The target is an anti-anti-sigma factor from Actinoplanes, a member of a protein family that helps regulate bacterial transcription.

Target sequence: MSSGDDTSLGVSGTFRLHLQAGDVVPGGPVPLILGGELDRVEADRLLAAITVLVREHPGRPIALDAGRLMFLDSGGVRALLGCQQFAEAAGSRLSIVAAGPIVHQVLEITGLLEIFGSPVEVLPER

Its site includes the helical residues S74, V77, R78, P101, I102, Q105, V106, I109 and T110, bordered by loop residues R16, E37, D39, L69 to D73, G100, P124 and R126. The binder is an 85-residue minibinder.

Starting binder sequence: SREREELVREIRRVIRRNKRLREKVEFFEREGGPSEEDAAEVLRLLVKSPELKKFEREGKPAIEFFFYIIDYLSGYVRRRRRRRQ

The two are predicted to dock like this:
Amino acid sequence: MSSGDDTSLGVSGTFRLHLQAGDVVPGGPVPLILGGELDRVEADRLLAAITVLVREHPGRPIALDAGRLMFLDSGGVRALLGCQQFAEAAGSRLSIVAAGPIVHQVLEITGLLEIFGSPVEVLPER
Amino acid sequence: SREREELVREIRRVIRRNKRLREKVEFFEREGGPSEEDAAEVLRLLVKSPELKKFEREGKPAIEFFFYIIDYLSGYVRRRRRRRQ
């Protein structure tokens, strides 16, 4: 993943995808907050997080808040589909409840709004 | 792959022939990347381009066609980040 000294590349941090579990309201969906970028490299981290939430909250839907997700490439779309298939096989499901303009457009174009729902469009902060 | 390379070449041709697309992409290249809103607009215009419809096949692989376009745009975002680093 990292090829060497951060100083030589000027890179801050080693992960492009930021994941944070949100507060679980009894009887409600399980929130997971996504920020940064979701691509093929980060796909295993997302699946691991989904796996934990499905095991800790069996049968509960998982609500992805992608409002801070800046971009989603084809590897990221495949990661979301894989996570949805896993969650459904485990008796759960994923929905995406918030997304910025580019992520929303990607979901719409690929036909994934039918699978993940119609997220509230969140304008990016300055 | 040959098919991916042909698609990328046709995307570039469509951009150069469409004034709105060309101006936005030239701006992205000079300024190191698009805003989210501009990237979304370019994606929408490329997907609706009749010249690129020939890369869709009957029910397959429609999502692969969109993936190539999505990955093309992601290159501008990643290039901007590398330039700042």

None of these binders has been made or tested; all structures and binding effects are predictions. Every substitution is in the binder, and each mutant is built from and compared with the reference, the best design so far.

Do E36D and R78L together compromise recognition of the target?

Prediction: Yes, recognition is compromised. E36D shortens an acidic side chain in helix 3, and R78L replaces a positive charge in helix 5 with a hydrophobic group. Neither the starting design nor this mutant can be placed reliably on the target, so contacts cannot explain the decline. The starting design remains the reference.

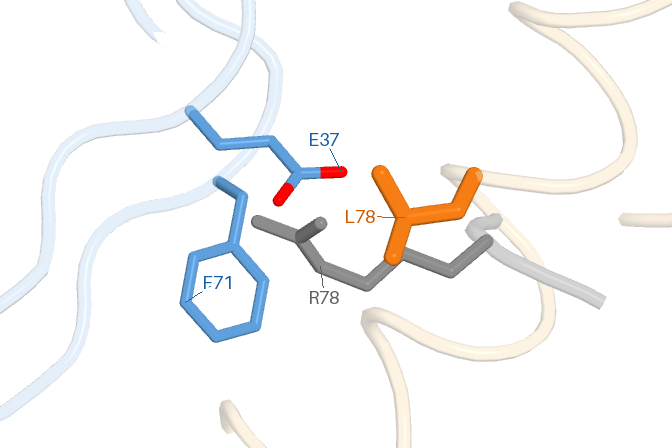
R78L near target E37 and F71, with the old binder overlaid on the new pose, the old side chain gray, the new one orange and target residues blue. Each close-up shows one of several predicted models, with close polar atoms joined by dashes; some don't hold up in repeat predictions, and the text doesn't count them.

Judge the A39L, L73K mutant: does binding to the target drop?

Prediction: Yes, it drops. Helix 3 gains bulk at position 39, while helix 5 trades a leucine for a charged lysine. The binding geometry stays uncertain, and the effects of the two substitutions cannot be separated. Neither is kept.

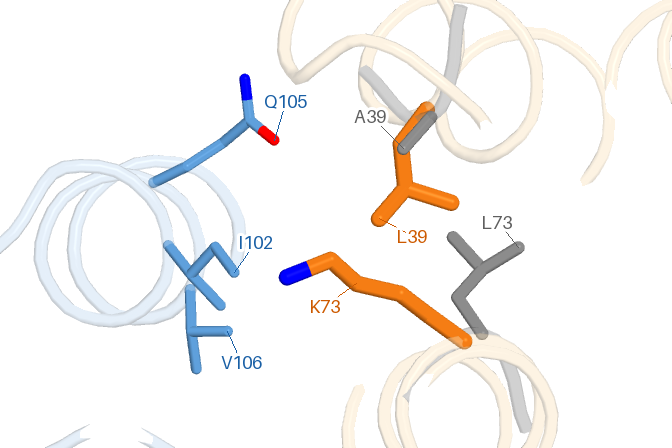
A39L and L73K with target I102, Q105 and V106, the old binder overlaid on the new pose.

Is E36M combined with D71N positive, negative or null for affinity?

Prediction: Negative, most likely. Each substitution removes a negative charge, one from helix 3 and one from helix 5. No dependable arrangement on the target emerges to explain the result, and the pair is dropped.

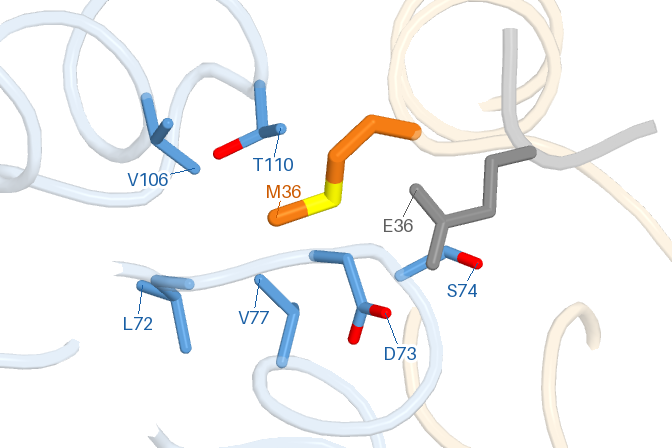
E36M with target L72, D73, S74 and V77, the old binder overlaid on the new pose.

Imagine a binder that differs from the reference only by E64Q and S74E. How would its affinity compare?

Prediction: Lower than the reference. Together these substitutions move a negative charge along helix 5, to a position that held a small serine. With the docking still unresolved, there is no telling which one hurts. The reference stands.

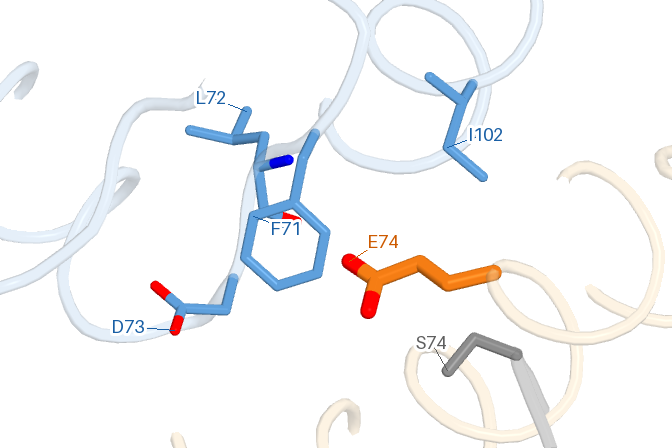
S74E with target F71, L72, D73 and I102, the old binder overlaid on the new pose.

Does L73P compromise recognition of the target?

Prediction: Yes, recognition suffers. Proline lacks the backbone NH needed for helical hydrogen bonding, so it may disrupt helix 5. That inference rests on general chemistry, since there are no trustworthy contacts to compare. Leucine stays.

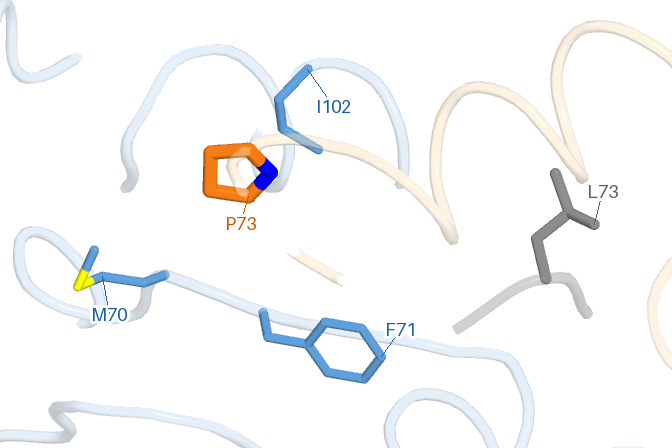
L73P with target M70, F71 and I102, the old binder overlaid on the new pose.

Judge the F67Q mutant: does binding drop?

Prediction: Yes, it drops. A polar amide replaces an aromatic ring in helix 5. The loss of hydrophobic surface may be the cost, although neither version docks clearly enough to show it. Phenylalanine is retained.

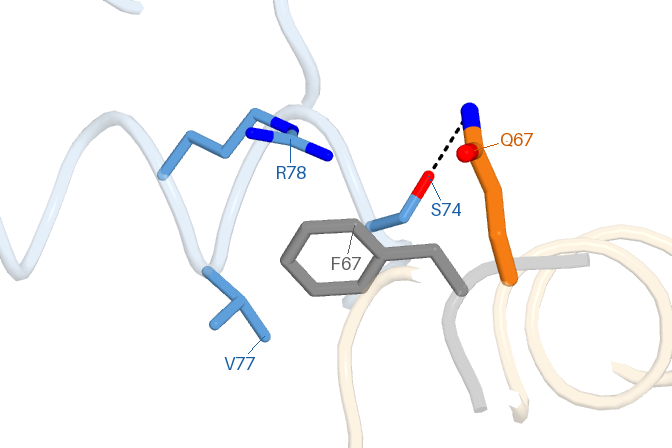
F67Q with target S74, V77 and R78.

Rate E36V with Q85N as positive, negative or null for affinity.

Prediction: Negative, most likely. Valine puts a branched hydrophobic side chain in helix 3, and asparagine shortens the binder's last residue. The complex remains ill defined, leaving the cause open. Both are discarded.

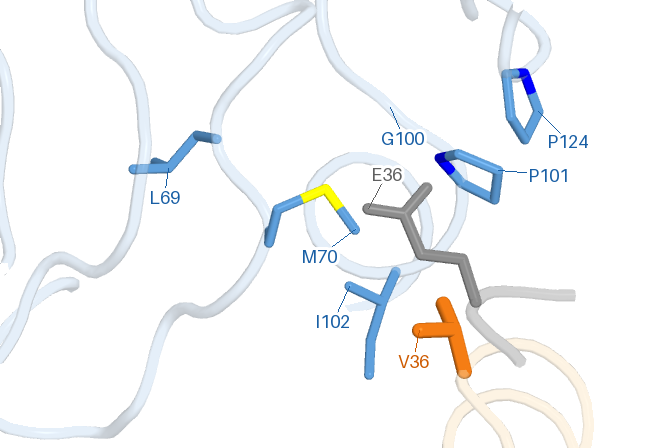
E36V with target M70, P101, I102 and P124.

Suppose the binder differs only by E37D and D71L. How would its affinity compare?

Prediction: Lower than the reference. One acidic side chain is shortened in helix 3, and another becomes hydrophobic in helix 5. Again no reliable interface is available to interpret, and the reference is unchanged.

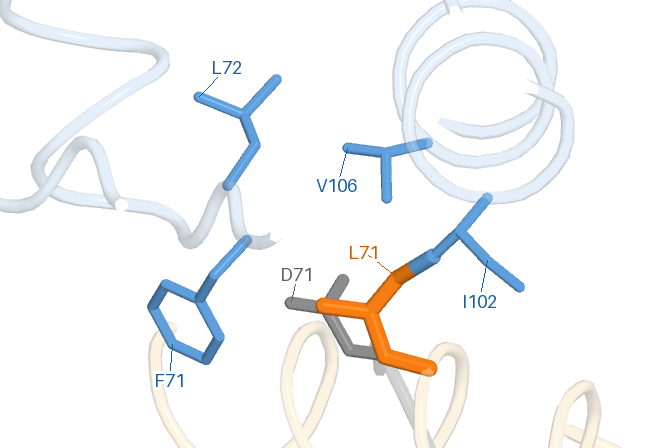
D71L with target F71, L72, I102 and V106, the old binder overlaid on the new pose.

Does L43I compromise recognition of the target?

Prediction: Yes, it does. Isoleucine matches leucine in size but branches closer to the backbone, which may suit helix 3 less well. The binder's placement is too uncertain to support a more specific explanation. L43 stays.

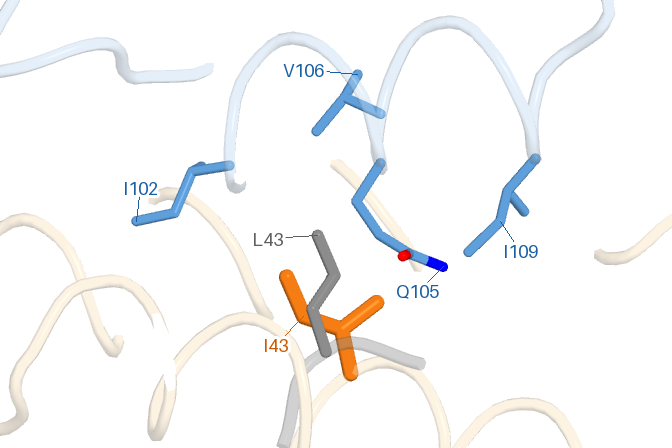
L43I with target I102, Q105, V106 and I109.

Judge the P61G, S74A mutant: does binding drop?

Prediction: No, it climbs sharply. Where the reference had no settled position, this mutant has a well-defined interface. Binder A74, in helix 5, rests against target F71, while G61, earlier in that helix, makes no lasting contact with the target. Alanine favors helices and plausibly suits an aromatic neighbor better than serine does. Removing proline may also relax the backbone. Neither substitution is tested alone, so the credit belongs to the pair, and this mutant becomes the reference.

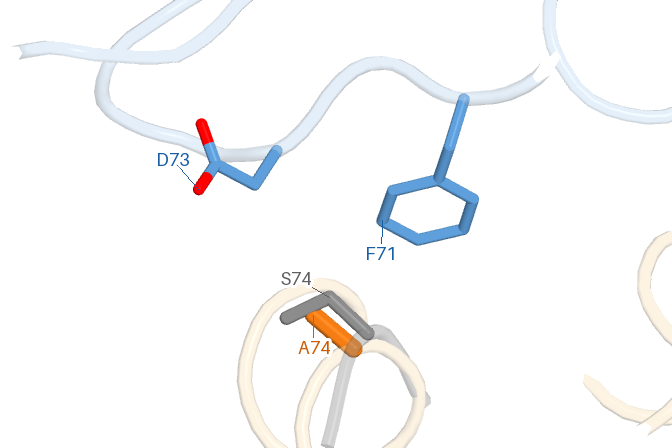
S74A with target F71 and D73.

Is F67E positive, negative or null for affinity?

Prediction: Strongly negative, most likely. In the reference, the binder's F67 ring lies against target S74, V77, R78 and T110. With glutamate there, the defined binding mode disappears. Although target R78 offers an opposite charge, this patch appears to need a broad nonpolar surface, which also fits the earlier decline with glutamine. F67 is kept.

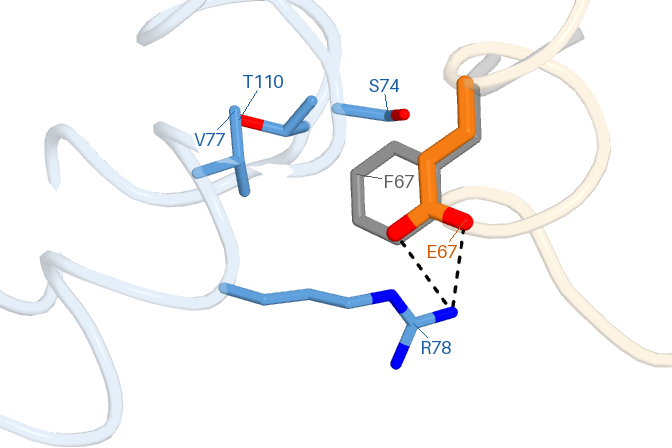
F67E with target S74, V77, R78 and T110.

Imagine instead that the only difference is F67L. How would affinity compare?

Prediction: Lower than the reference. Leucine still touches target S74 and V77 but no longer reaches target R78 or T110. Elsewhere, binder L43 loses target I102 and binder L73 loses target F71, while binder R81 picks up target M70. Leucine is tolerated better than glutamate, but hydrophobicity alone seems insufficient without the ring's reach. The reference stands.

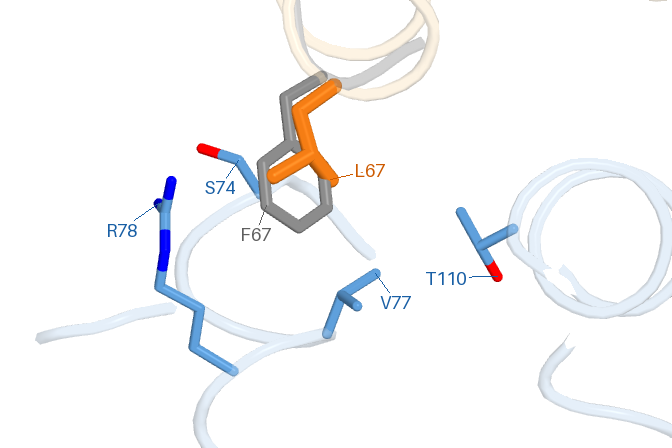
F67L with target S74, V77, R78 and T110.

Do L43F and R81A together compromise recognition?

Prediction: Yes, recognition is compromised. In helix 3, phenylalanine meets the same target residues as leucine: I102, Q105, V106 and I109. In helix 5, alanine gives up R81's salt bridge to target E37, though it also removes a positive charge from beside target R16. Binder I70 loses contact with target I109. The missing salt bridge or the bulkier ring could be responsible, and neither substitution is carried forward.

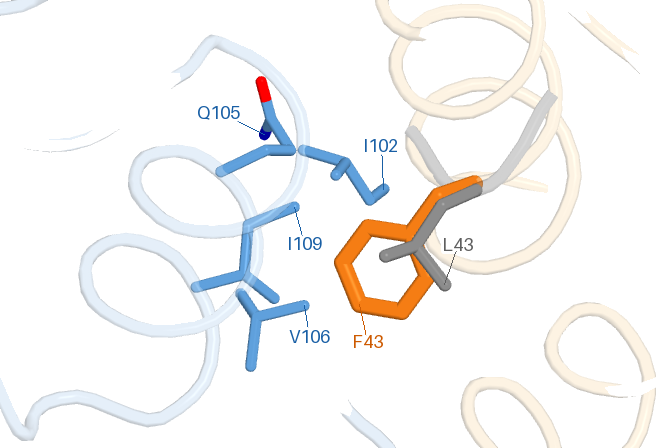
L43F with target I102, Q105, V106 and I109.

Judge the L73Q mutant: does binding drop?

Prediction: Yes, it drops steeply. Binder L73 leans on target F71 from helix 5, and with glutamine the binder can no longer be placed with confidence. The target's ring probably needs a nonpolar partner on an intact helix, a reading consistent with the earlier proline and lysine mutants, although the lysine came with another change. L73 is retained.

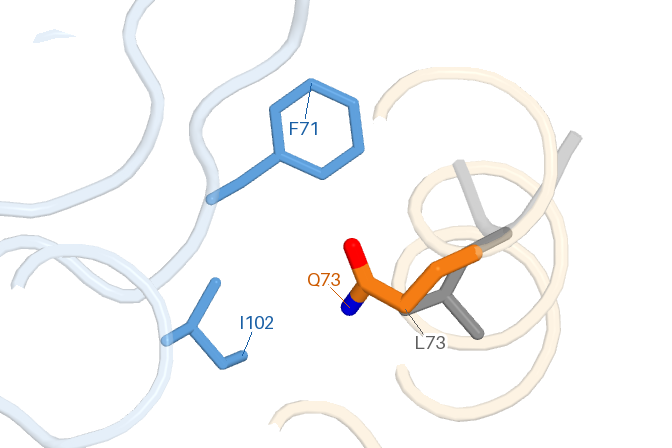
L73Q with target F71 and I102.

Rate A40V as positive, negative or null for affinity.

Prediction: Strongly negative, most likely. Binder A40, in helix 3, sits against target P101 and I102. Valine keeps those contacts and adds target Q105, but the surroundings shift. Binder E37 loses target P101, binder L43 loses target I102, and binder I70 loses target F71. New contacts from binder R78 to target F71 and binder R81 to target M70 apparently do not compensate. The space seems too tight for a branched side chain, and alanine stays.

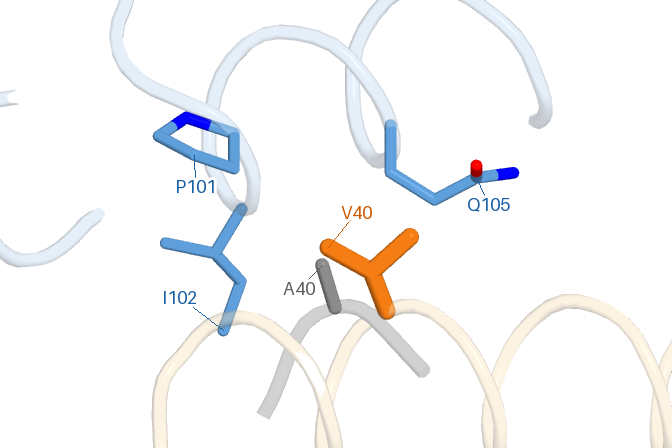
A40V with target P101, I102 and Q105.

Imagine a binder that differs only by V8I and F66A. How would its affinity compare?

Prediction: Comparable, roughly unchanged. Position 8, in helix 1, has no persistent target contact in either form. In helix 5, A66 keeps the contact F66 had with target I109 and adds target T110. Binder E36 gains target M70 and binder R78 gains target F71, while binder A40 and L43 lose target I102, and L43 also loses target V106. These shifts may offset one another, and the ring at position 66 looks dispensable, at least alongside V8I. With no clear gain, the reference stays.

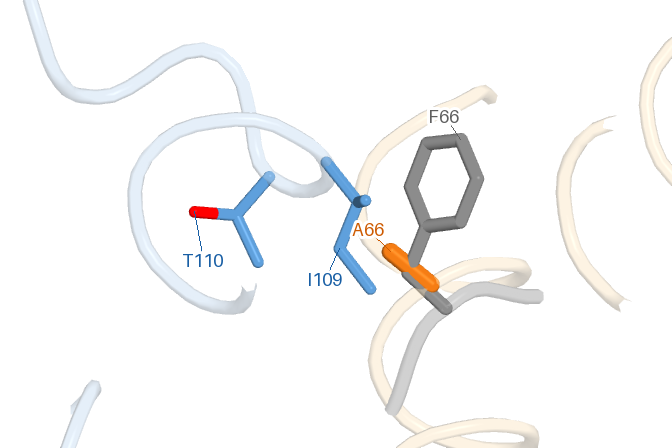
F66A with target I109 and T110.

Do R44N and I70H together compromise recognition?

Prediction: Yes, severely. In the reference, binder R44 only grazes target Q105 from helix 3, whereas I70 in helix 5 nestles among target F71, D73, V106 and I109. The mutant has no dependable binding mode. Placing polar histidine in that largely hydrophobic setting is the likelier cause, but R44N cannot be ruled out. Both are rejected.

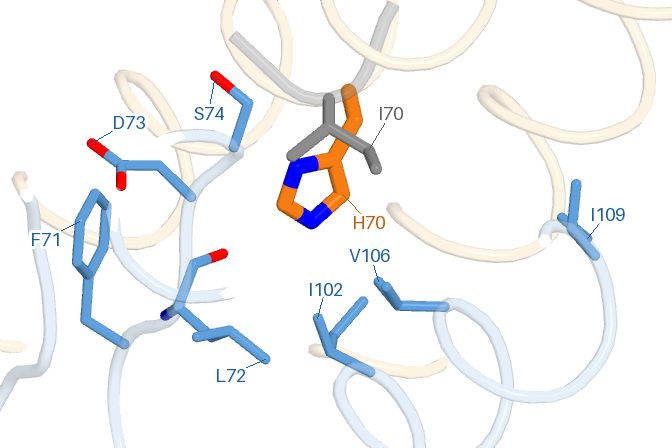
I70H with target F71, D73, V106 and I109.

Judge the E36Q mutant: does binding drop?

Prediction: No, it climbs substantially. Glutamine in helix 3 lies against target P101, I102 and P124, just as glutamate did, so its contacts alone do not explain the gain. A neutral amide of similar shape may be easier to hold against this nonpolar patch than a charged carboxylate. Methionine and valine also removed the charge and fared worse, as did the shorter aspartate, but each came with a second substitution in the poorly docked starting design. Neutrality alone is therefore not shown to be enough. E36Q is kept.

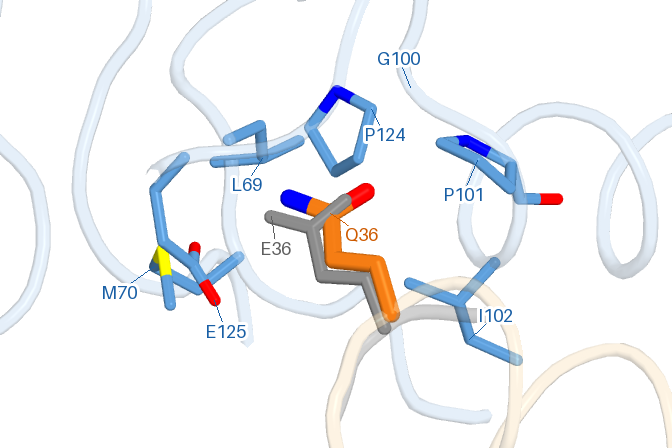
E36Q with target M70, P101, I102 and P124.

The best design overall carries E36Q, P61G and S74A. It has a confidently modelled interface and is predicted to bind far better than the starting design.

Final binder sequence: SREREELVREIRRVIRRNKRLREKVEFFEREGGPSQEDAAEVLRLLVKSPELKKFEREGKGAIEFFFYIIDYLAGYVRRRRRRRQ

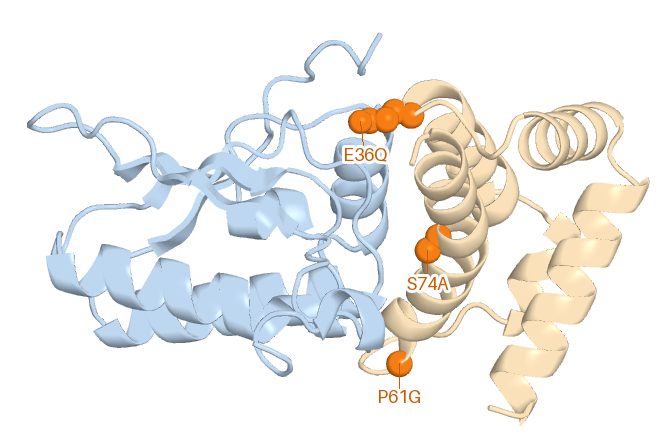
The whole final complex, with the target pale blue, the binder pale orange and the side chains that differ from the start as orange spheres.

For this target, the predictions favor a largely nonpolar face built from binder helices 3 and 5. Helix 3 does best with glutamine at position 36, against target P101, I102 and P124, and a small alanine at 40. Leucine at 43 extends that face along target I102, Q105, V106 and I109.

Helix 5 does best with an aromatic ring at position 67, spanning target S74, V77, R78 and T110. Binder I70, L73, A74 and V77 gather around target F71, with A74 favored in combination with G61. Position 66 appears more forgiving.

Polar contacts complete the modelled interface, although their individual contributions are not isolated. Binder E64 forms a salt bridge with target R78, binder R78 with target D73, and binder R81 with target E37. Binder R44 hydrogen-bonds to target Q105, and binder D71 to target S74.

The predictions argue against extra bulk at position 40, a smaller or polar side chain at 67, a polar residue or proline at 73 and, less certainly, histidine at 70. They favor close, well-shaped packing over simply touching more of the target.